Designing a minibinder against a DksA/TraR C4-type zinc finger protein

A tyrosine stands out on one helix of our target, the only aromatic residue in a site rich in charged side chains. The target is a DksA/TraR C4-type zinc finger domain-containing protein, or possibly one domain of it.

Here is the target: MRALFGPRLERALEETNAEIEAQAANVAPVELDQQSVGRLSRMDAMQAQAMAQAYERRLKAQKVRIEHALTRLAAGEYGYCTECGEEIGMRRLDIDPAAHRCVRCA

And here is our starting binder, 68 residues long: SIFIYKIKKAILDFLYSMYEIFIEAIKYAGDDDVDPEEIYDWLFFNILKPIFKFKRALKKIEKEAEEQ

Predicted complex (target, then binder):
Amino acid sequence: MRALFGPRLERALEETNAEIEAQAANVAPVELDQQSVGRLSRMDAMQAQAMAQAYERRLKAQKVRIEHALTRLAAGEYGYCTECGEEIGMRRLDIDPAAHRCVRCA
Amino acid sequence: SIFIYKIKKAILDFLYSMYEIFIEAIKYAGDDDVDPEEIYDWLFFNILKPIFKFKRALKKIEKEAEEQ
């Protein structure tokens, strides 16, 4: 478990942190330019801001998931469902190394 | 000319990233360990990353063109 997923989780954490940093410049509060006064132009800007904020929220949530997975790995608890205690399928962990619930409890 | 090359590279990087995501989703869909509803959630989250990376790449190219 540790040898298979530890390095993957560390790389995923690094990538997620880098993406959060890159995205922070795009979601920083900026006043909408009043010179762009067309209704469609303002709607597009608001939609783009909402998408960027949603992505940032998902990135931060993913960071927390990866950190918790690393904590479980260090405690020898990685690969077991936090709800029922059963083994999480290896294919599920291969696709999502931060998974903490088996398919029945997800 | 150099900016055209950079734009082409950004498009190719985006398309390749999207290709990899859909190939992975197909593997995910064929797995008994995965709920179909989770596939949709996974897909929506994962396609946002190449979209925003592509937007950042285009902004960088535009800024470089302005500085020449």
């Amino acid at each position: 478990m540790r040898a298979l997923f530890g390095p993957r989780l560390e790389r995923a954490l690094e990538e997620t942190n880098a993406e959060i940093e890159a995205q922070a410049a795009n979601v920083a509060p900026v006043e909408l330019d009043q010179q762009s006064v067309g209704r469609l132009s303002r709607m597009d800007a608001m939609q783009a801001q909402a998408m960027a904020q949603a992505y940032e929220r998902r990135l931060k949530a993913q960071k927390v998931r990866i950190e918790h997975a690393l904590t479980r790995l260090a405690a020898g608890e990685y690969g077991y469902c936090t709800e029922c205690g059963e083994e999480i399928g290896m294919r599920r962990l291969d696709i999502d190394p931060a998974a903490h619930r088996c398919v029945r409890c997800a | 000319s150099i900016f055209i090359y950079k734009i082409k590279k950004a498009i190719l990087d985006f398309l390749y990233s999207m290709y990899e995501i859909f190939i992975e989703a197909i593997k995910y869909a064929g797995d008994d360990d995965v709920d179909p509803e989770e596939i949709y959630d996974w897909l929506f989250f994962n396609i946002l990353k190449p979209i925003f990376k592509f937007k950042r790449a285009l902004k960088k190219i535009e800024k470089e063109a302005e500085e020449q």

Every structure and outcome that follows is computed, by scoring a predicted interface, and none is measured.

That tyrosine is the target's Y55, and around it gather F45, L48, K49 and F52 of the binder's second helix. Further along, the binder's R56 pairs with target E19. Across the site, binder Y28 and W42 lean on target I95, while binder D31, D33 and E38 meet target R91 and R92. We compare each mutant with the parent sequence, meaning the best design so far, and every swap is in the binder.

1. We begin with K59L, in the second helix, and the score is essentially unchanged. Lysine and leucine alike only graze target N26. Binder Y28 and W42 pick up contacts elsewhere, to no clear benefit, so we keep the parent sequence.

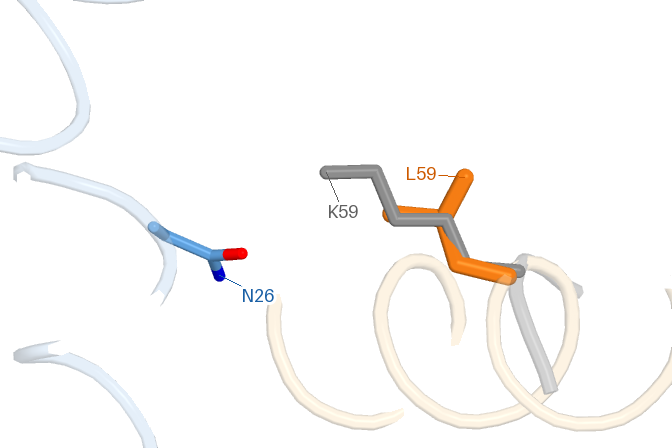
K59L beside target N26, with the old side chain in gray, the new one in orange and the target's residues in blue. Here and below, any dashes link polar atoms that lie close in one sampled model; a bond that most other predictions lack is treated as absent in the text.

2. Y28H with L48I is inferior by the score. In the parent sequence, Y28 of the first helix rests on target I95, and L48 on target M51 and Y55. The mutant cannot be placed reliably. A smaller, more polar ring or a differently branched side chain might fit less well.

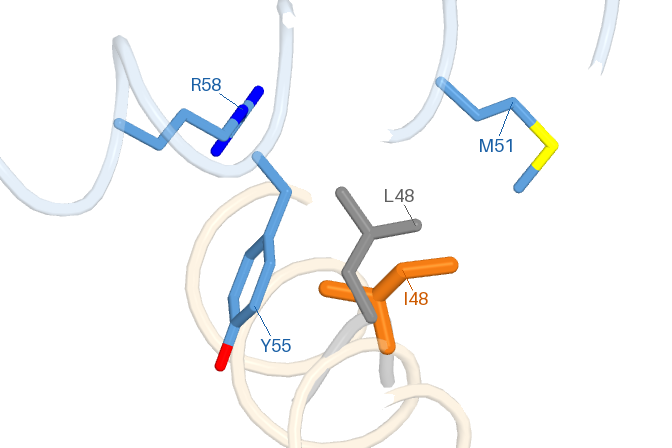
L48I among target M51, Y55 and R58.

3. K55T and R56V, in the second helix, give a far inferior score. Binder K55 has no stable partner, but R56 forms a salt bridge with target E19, lies against A22 and hydrogen-bonds to Q23. Valine can make neither polar link, which may be why no dependable binding geometry emerges.

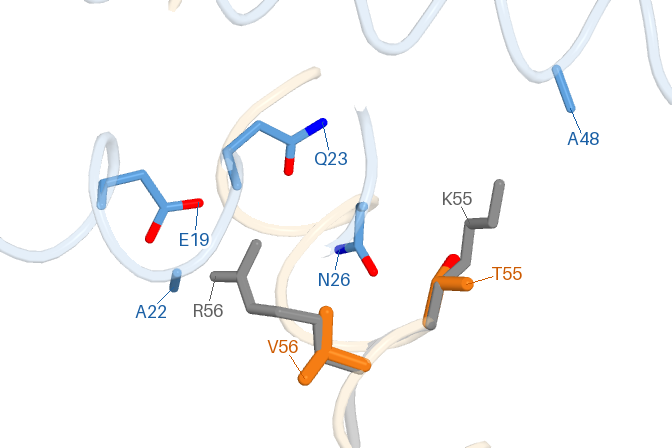
R56V and K55T laid onto the parent's pose, near target E19, A22, Q23 and N26.

4. Next is D33G with L48E, an inferior mutant by the score. Its position on the target is uncertain. Glycine may loosen the loop where D33's backbone hydrogen-bonds to target R92, while glutamate brings a charge to where leucine covers target M51 and Y55. Either could be responsible.

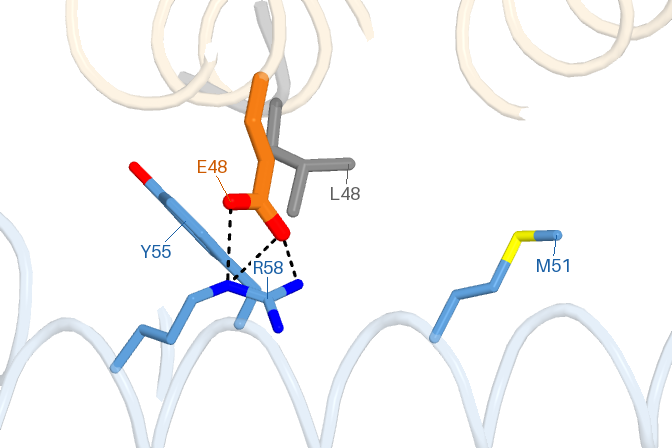
L48E with target M51, Y55 and R58.

5. L48S plus R56E comes out far inferior, with no trustworthy model of the complex. Serine would give up much of leucine's nonpolar contact with target M51 and Y55. Glutamate would face target E19, plausibly turning attraction into repulsion.

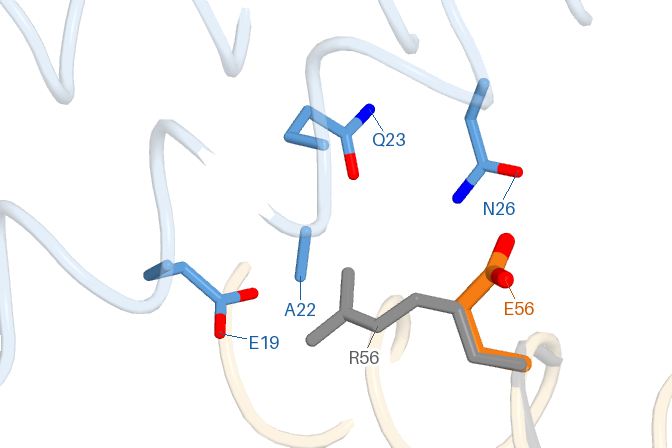
R56E laid onto the parent's pose, beside target E19, A22, Q23 and N26.

6. Now Y5E and E24T, both in the first helix: this mutant is far superior by the score. Binder position 5 has no lasting target contact before or after. At 24, glutamate only brushes target I95, whereas threonine settles against it, its methyl group perhaps suiting that nonpolar neighbour. Binder Y28 gains packing with target R91 and D94 and a hydrogen bond to D94, while binder K49 leaves target Y55. Some of those Y28 contacts also appear in our first mutant, so they are unlikely to be the whole explanation. Neither swap is tested alone, and both enter the parent sequence.

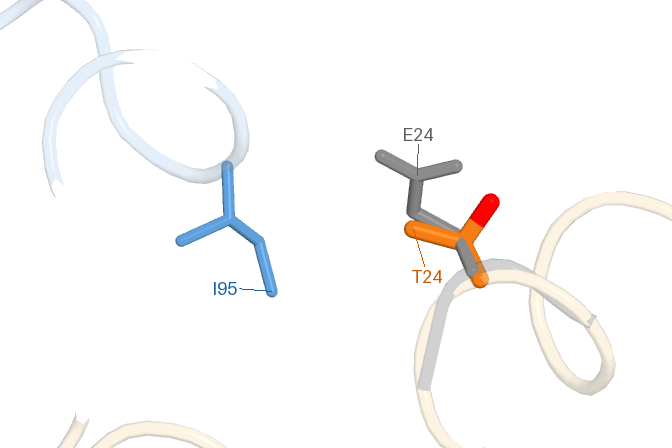
E24T next to target I95.

7. With E38R and I39A, in the second helix, the score is far inferior. E38's salt bridge to target R92 gives way to a positive charge near target R65 and R92, a likely source of repulsion. Alanine loses isoleucine's faint touch on target I95, and binder D33 loses a backbone hydrogen bond to target R92. A new contact between binder F44 and target R58 does not make up the difference.

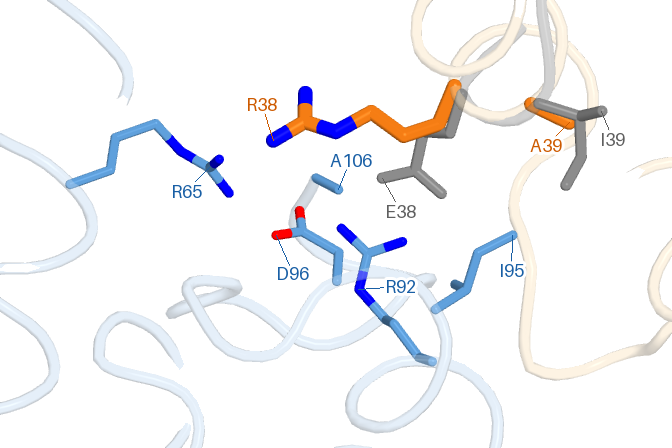
E38R and I39A with target R65, R92 and I95.

8. D33Y paired with K49F is far inferior by the score. In the parent sequence, D33 nestles against target G89 and hydrogen-bonds with R92, while K49 forms a salt bridge with target E15. Bulky rings could disturb either spot, but the mutant's placement is too doubtful to tell us which.

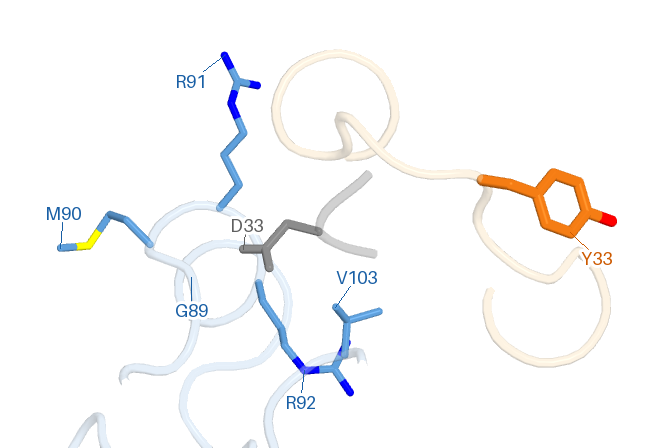
D33Y laid onto the parent's pose, near target G89, R91, R92 and V103.

9. A single loop swap, D31I, scores as far inferior. Aspartate lies along target R91 and forms a salt bridge with it; with isoleucine, no convincing complex is predicted. We can infer that this arginine favors an acidic partner.

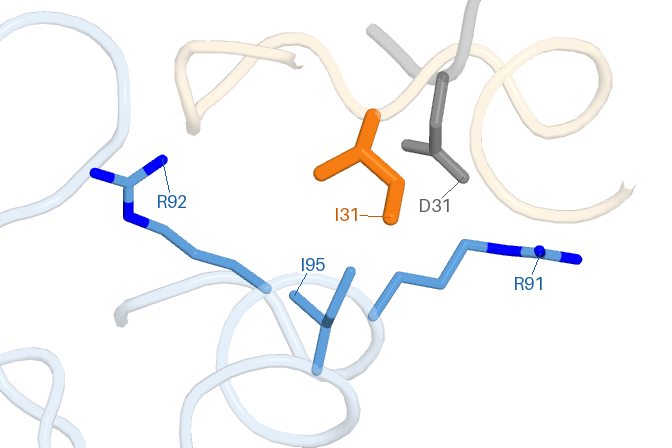
D31I laid onto the parent's pose, by target R91, R92 and I95.

10. Combine K49I with F52V, and the result is far inferior, with the binder's position unresolved. Isoleucine cannot keep the salt bridge to target E15. Valine is probably too small to replace a ring that spans target Q23, M51, A52 and Y55.

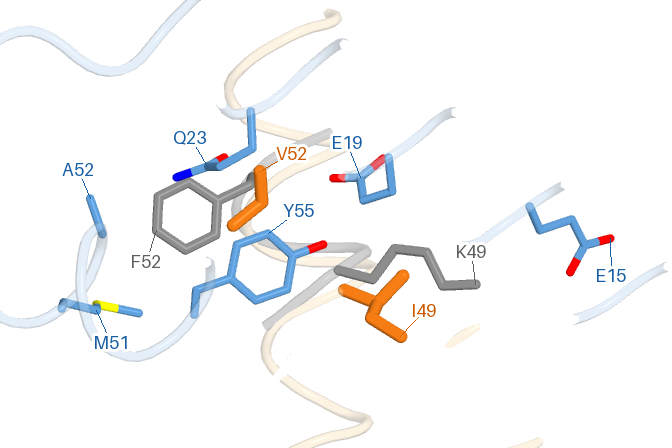
F52V and K49I with target E15, Q23, M51, A52 and Y55.

11. V34Q with K49W is far inferior by the score. The loop's V34 lightly touches target R91, R92, I95 and V103, and K49 pairs with target E15. Added polarity in the loop or bulk in the helix might interfere, though we have no reliable structure to check.

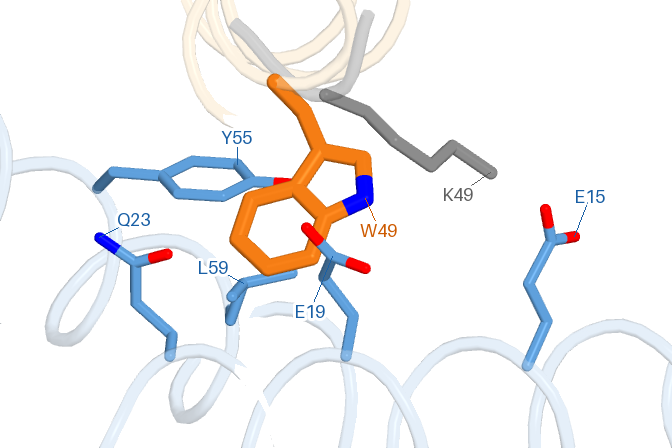
K49W laid onto the parent's pose, among target E15, E19, Y55 and L59.

12. K49M alone scores about level with the parent sequence, which we keep. Methionine trades the salt bridge to target E15 for packing against target E19 and Y55. So the charge seems replaceable, and the earlier losses involving binder position 49 may reflect side-chain shape or the accompanying swaps.

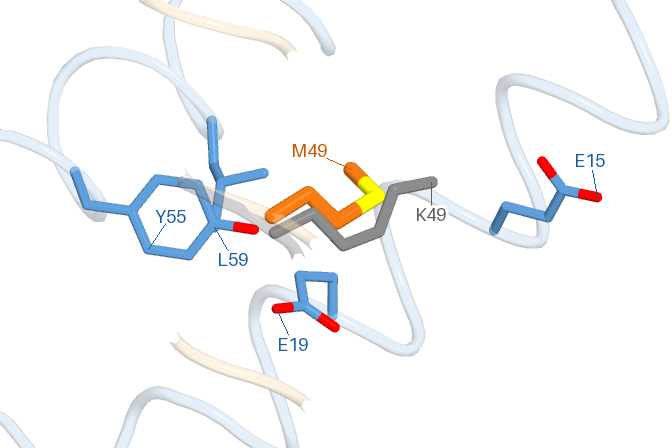
K49M with target E15, E19, Y55 and L59.

13. R56H proves far inferior by the score, and the prediction finds no settled arrangement. Histidine is shorter than arginine and mostly neutral, so it presumably cannot maintain the links to target E19 and Q23.

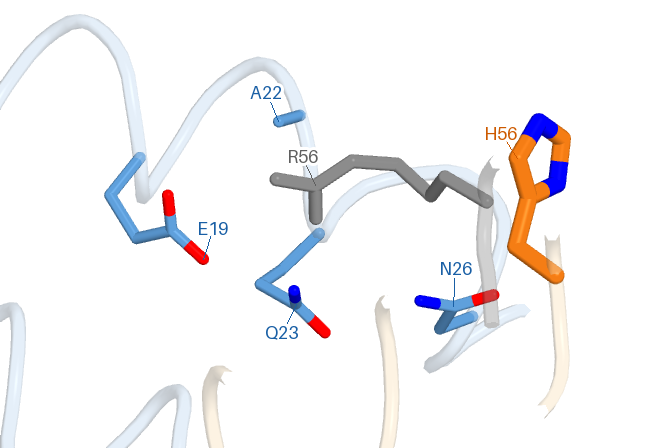
R56H near target E19, A22, Q23 and N26.

14. Back in the loop, D33H yields a far inferior score. Histidine rests on target V103, abandoning aspartate's contacts with target G89 and R92. Binder Y28 also loses hold of target R91 and D94, which suggests that the aspartate helps position this whole region.

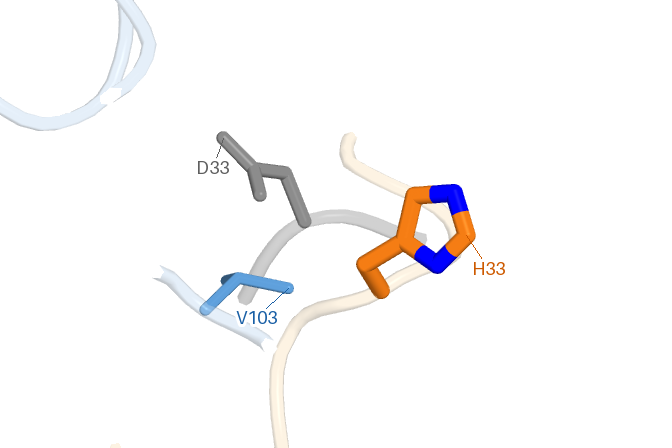
D33H beside target V103, with the old binder laid onto the new pose.

15. For R56N, the score is far inferior. Asparagine merely skims target N26, and arginine's contacts with target E19, A22 and Q23 are gone, as is binder Y28's packing with target R91. Polarity without length or charge appears insufficient.

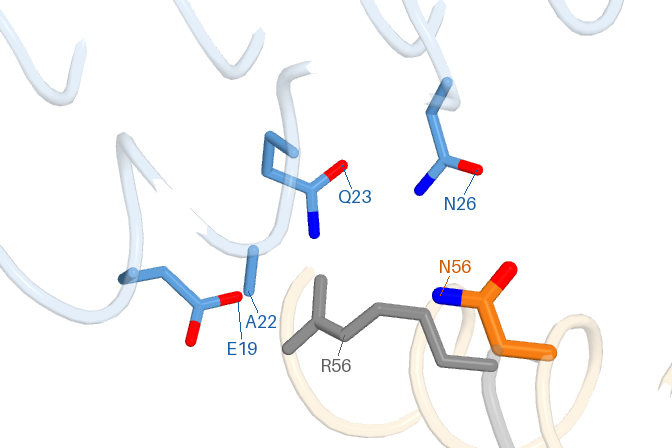
R56N with target E19, A22, Q23 and N26.

16. R56F makes a far inferior mutant, one that cannot be confidently seated on the target. Phenylalanine offers bulk, but no charge for target E19 and no hydrogen bond for Q23. Every replacement tried here fits a need for arginine's reach and positive charge.

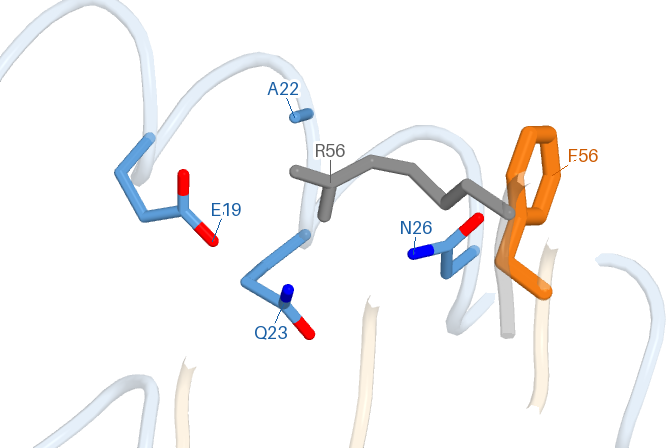
R56F alongside target E19, A22, Q23 and N26.

17. T24V together with W42V is inferior by the score. Valine at 24 scarcely reaches target I95. Valine at 42, in the second helix, still presses against it but lacks tryptophan's hydrogen bond to its backbone. Binder D33 also loses a hydrogen bond to target R92. These losses seem to outweigh new contacts from binder K49 to target Y55 and binder K59 to target N26.

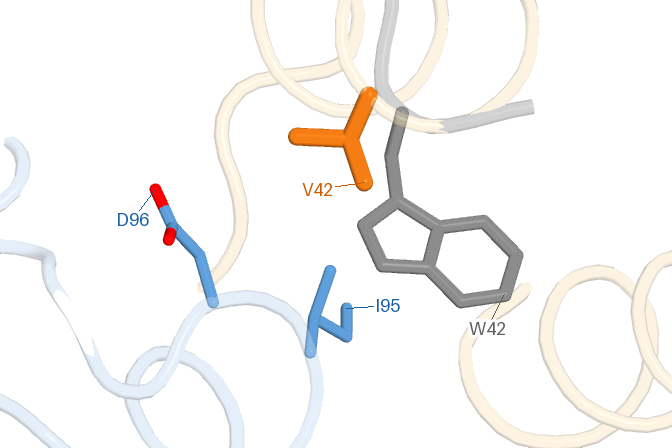
W42V next to target I95 and D96.

18. F44S, in the second helix, is superior by the score and joins the parent sequence. Phenylalanine has no consistent target contact, and serine only grazes target R58, so the contacts do not explain the gain. A small polar residue may simply suit this charged edge.

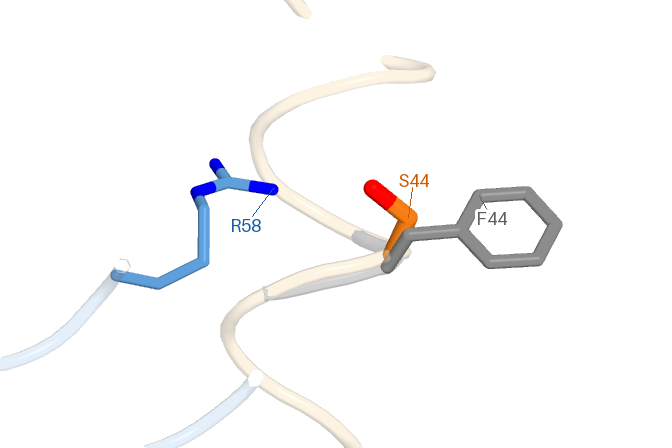
F44S beside target R58.

Our best design therefore carries Y5E, E24T and F44S. It is far superior to the start by the score, and its interface is predicted with moderate confidence.

Here is its sequence: SIFIEKIKKAILDFLYSMYEIFITAIKYAGDDDVDPEEIYDWLSFNILKPIFKFKRALKKIEKEAEEQ

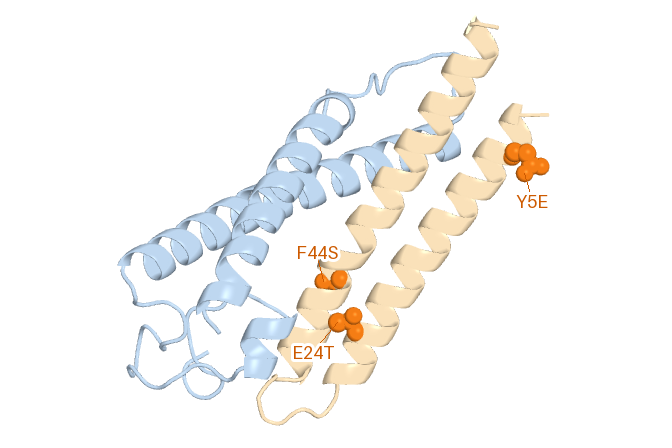
The final complex, with the target pale blue, the binder pale orange, and the side chains from Y5E, E24T and F44S as orange spheres.

So what does this target want? The predictions favor a binder with a nonpolar middle and matched charges on either side. Single swaps give the clearest support to binder R56 facing target E19 and Q23, binder D31 facing target R91, and binder D33 fitted against target G89 and R92. In the final model, binder E38 and D41 add salt bridges to target R92 and R58, respectively.

The favored design covers target Y55 with binder F45, L48 and F52, and surrounds target I95 with binder T24, Y28, V34 and W42, whose two aromatic side chains also supply hydrogen bonds. That advice is less certain, resting on contacts and paired swaps. Binder position 49 accepts lysine or methionine, and 44 prefers serine to phenylalanine. For predicted binding, avoid replacing the binder's R56 or its D31 and D33, putting like charges face to face, or shrinking the rings that meet the target.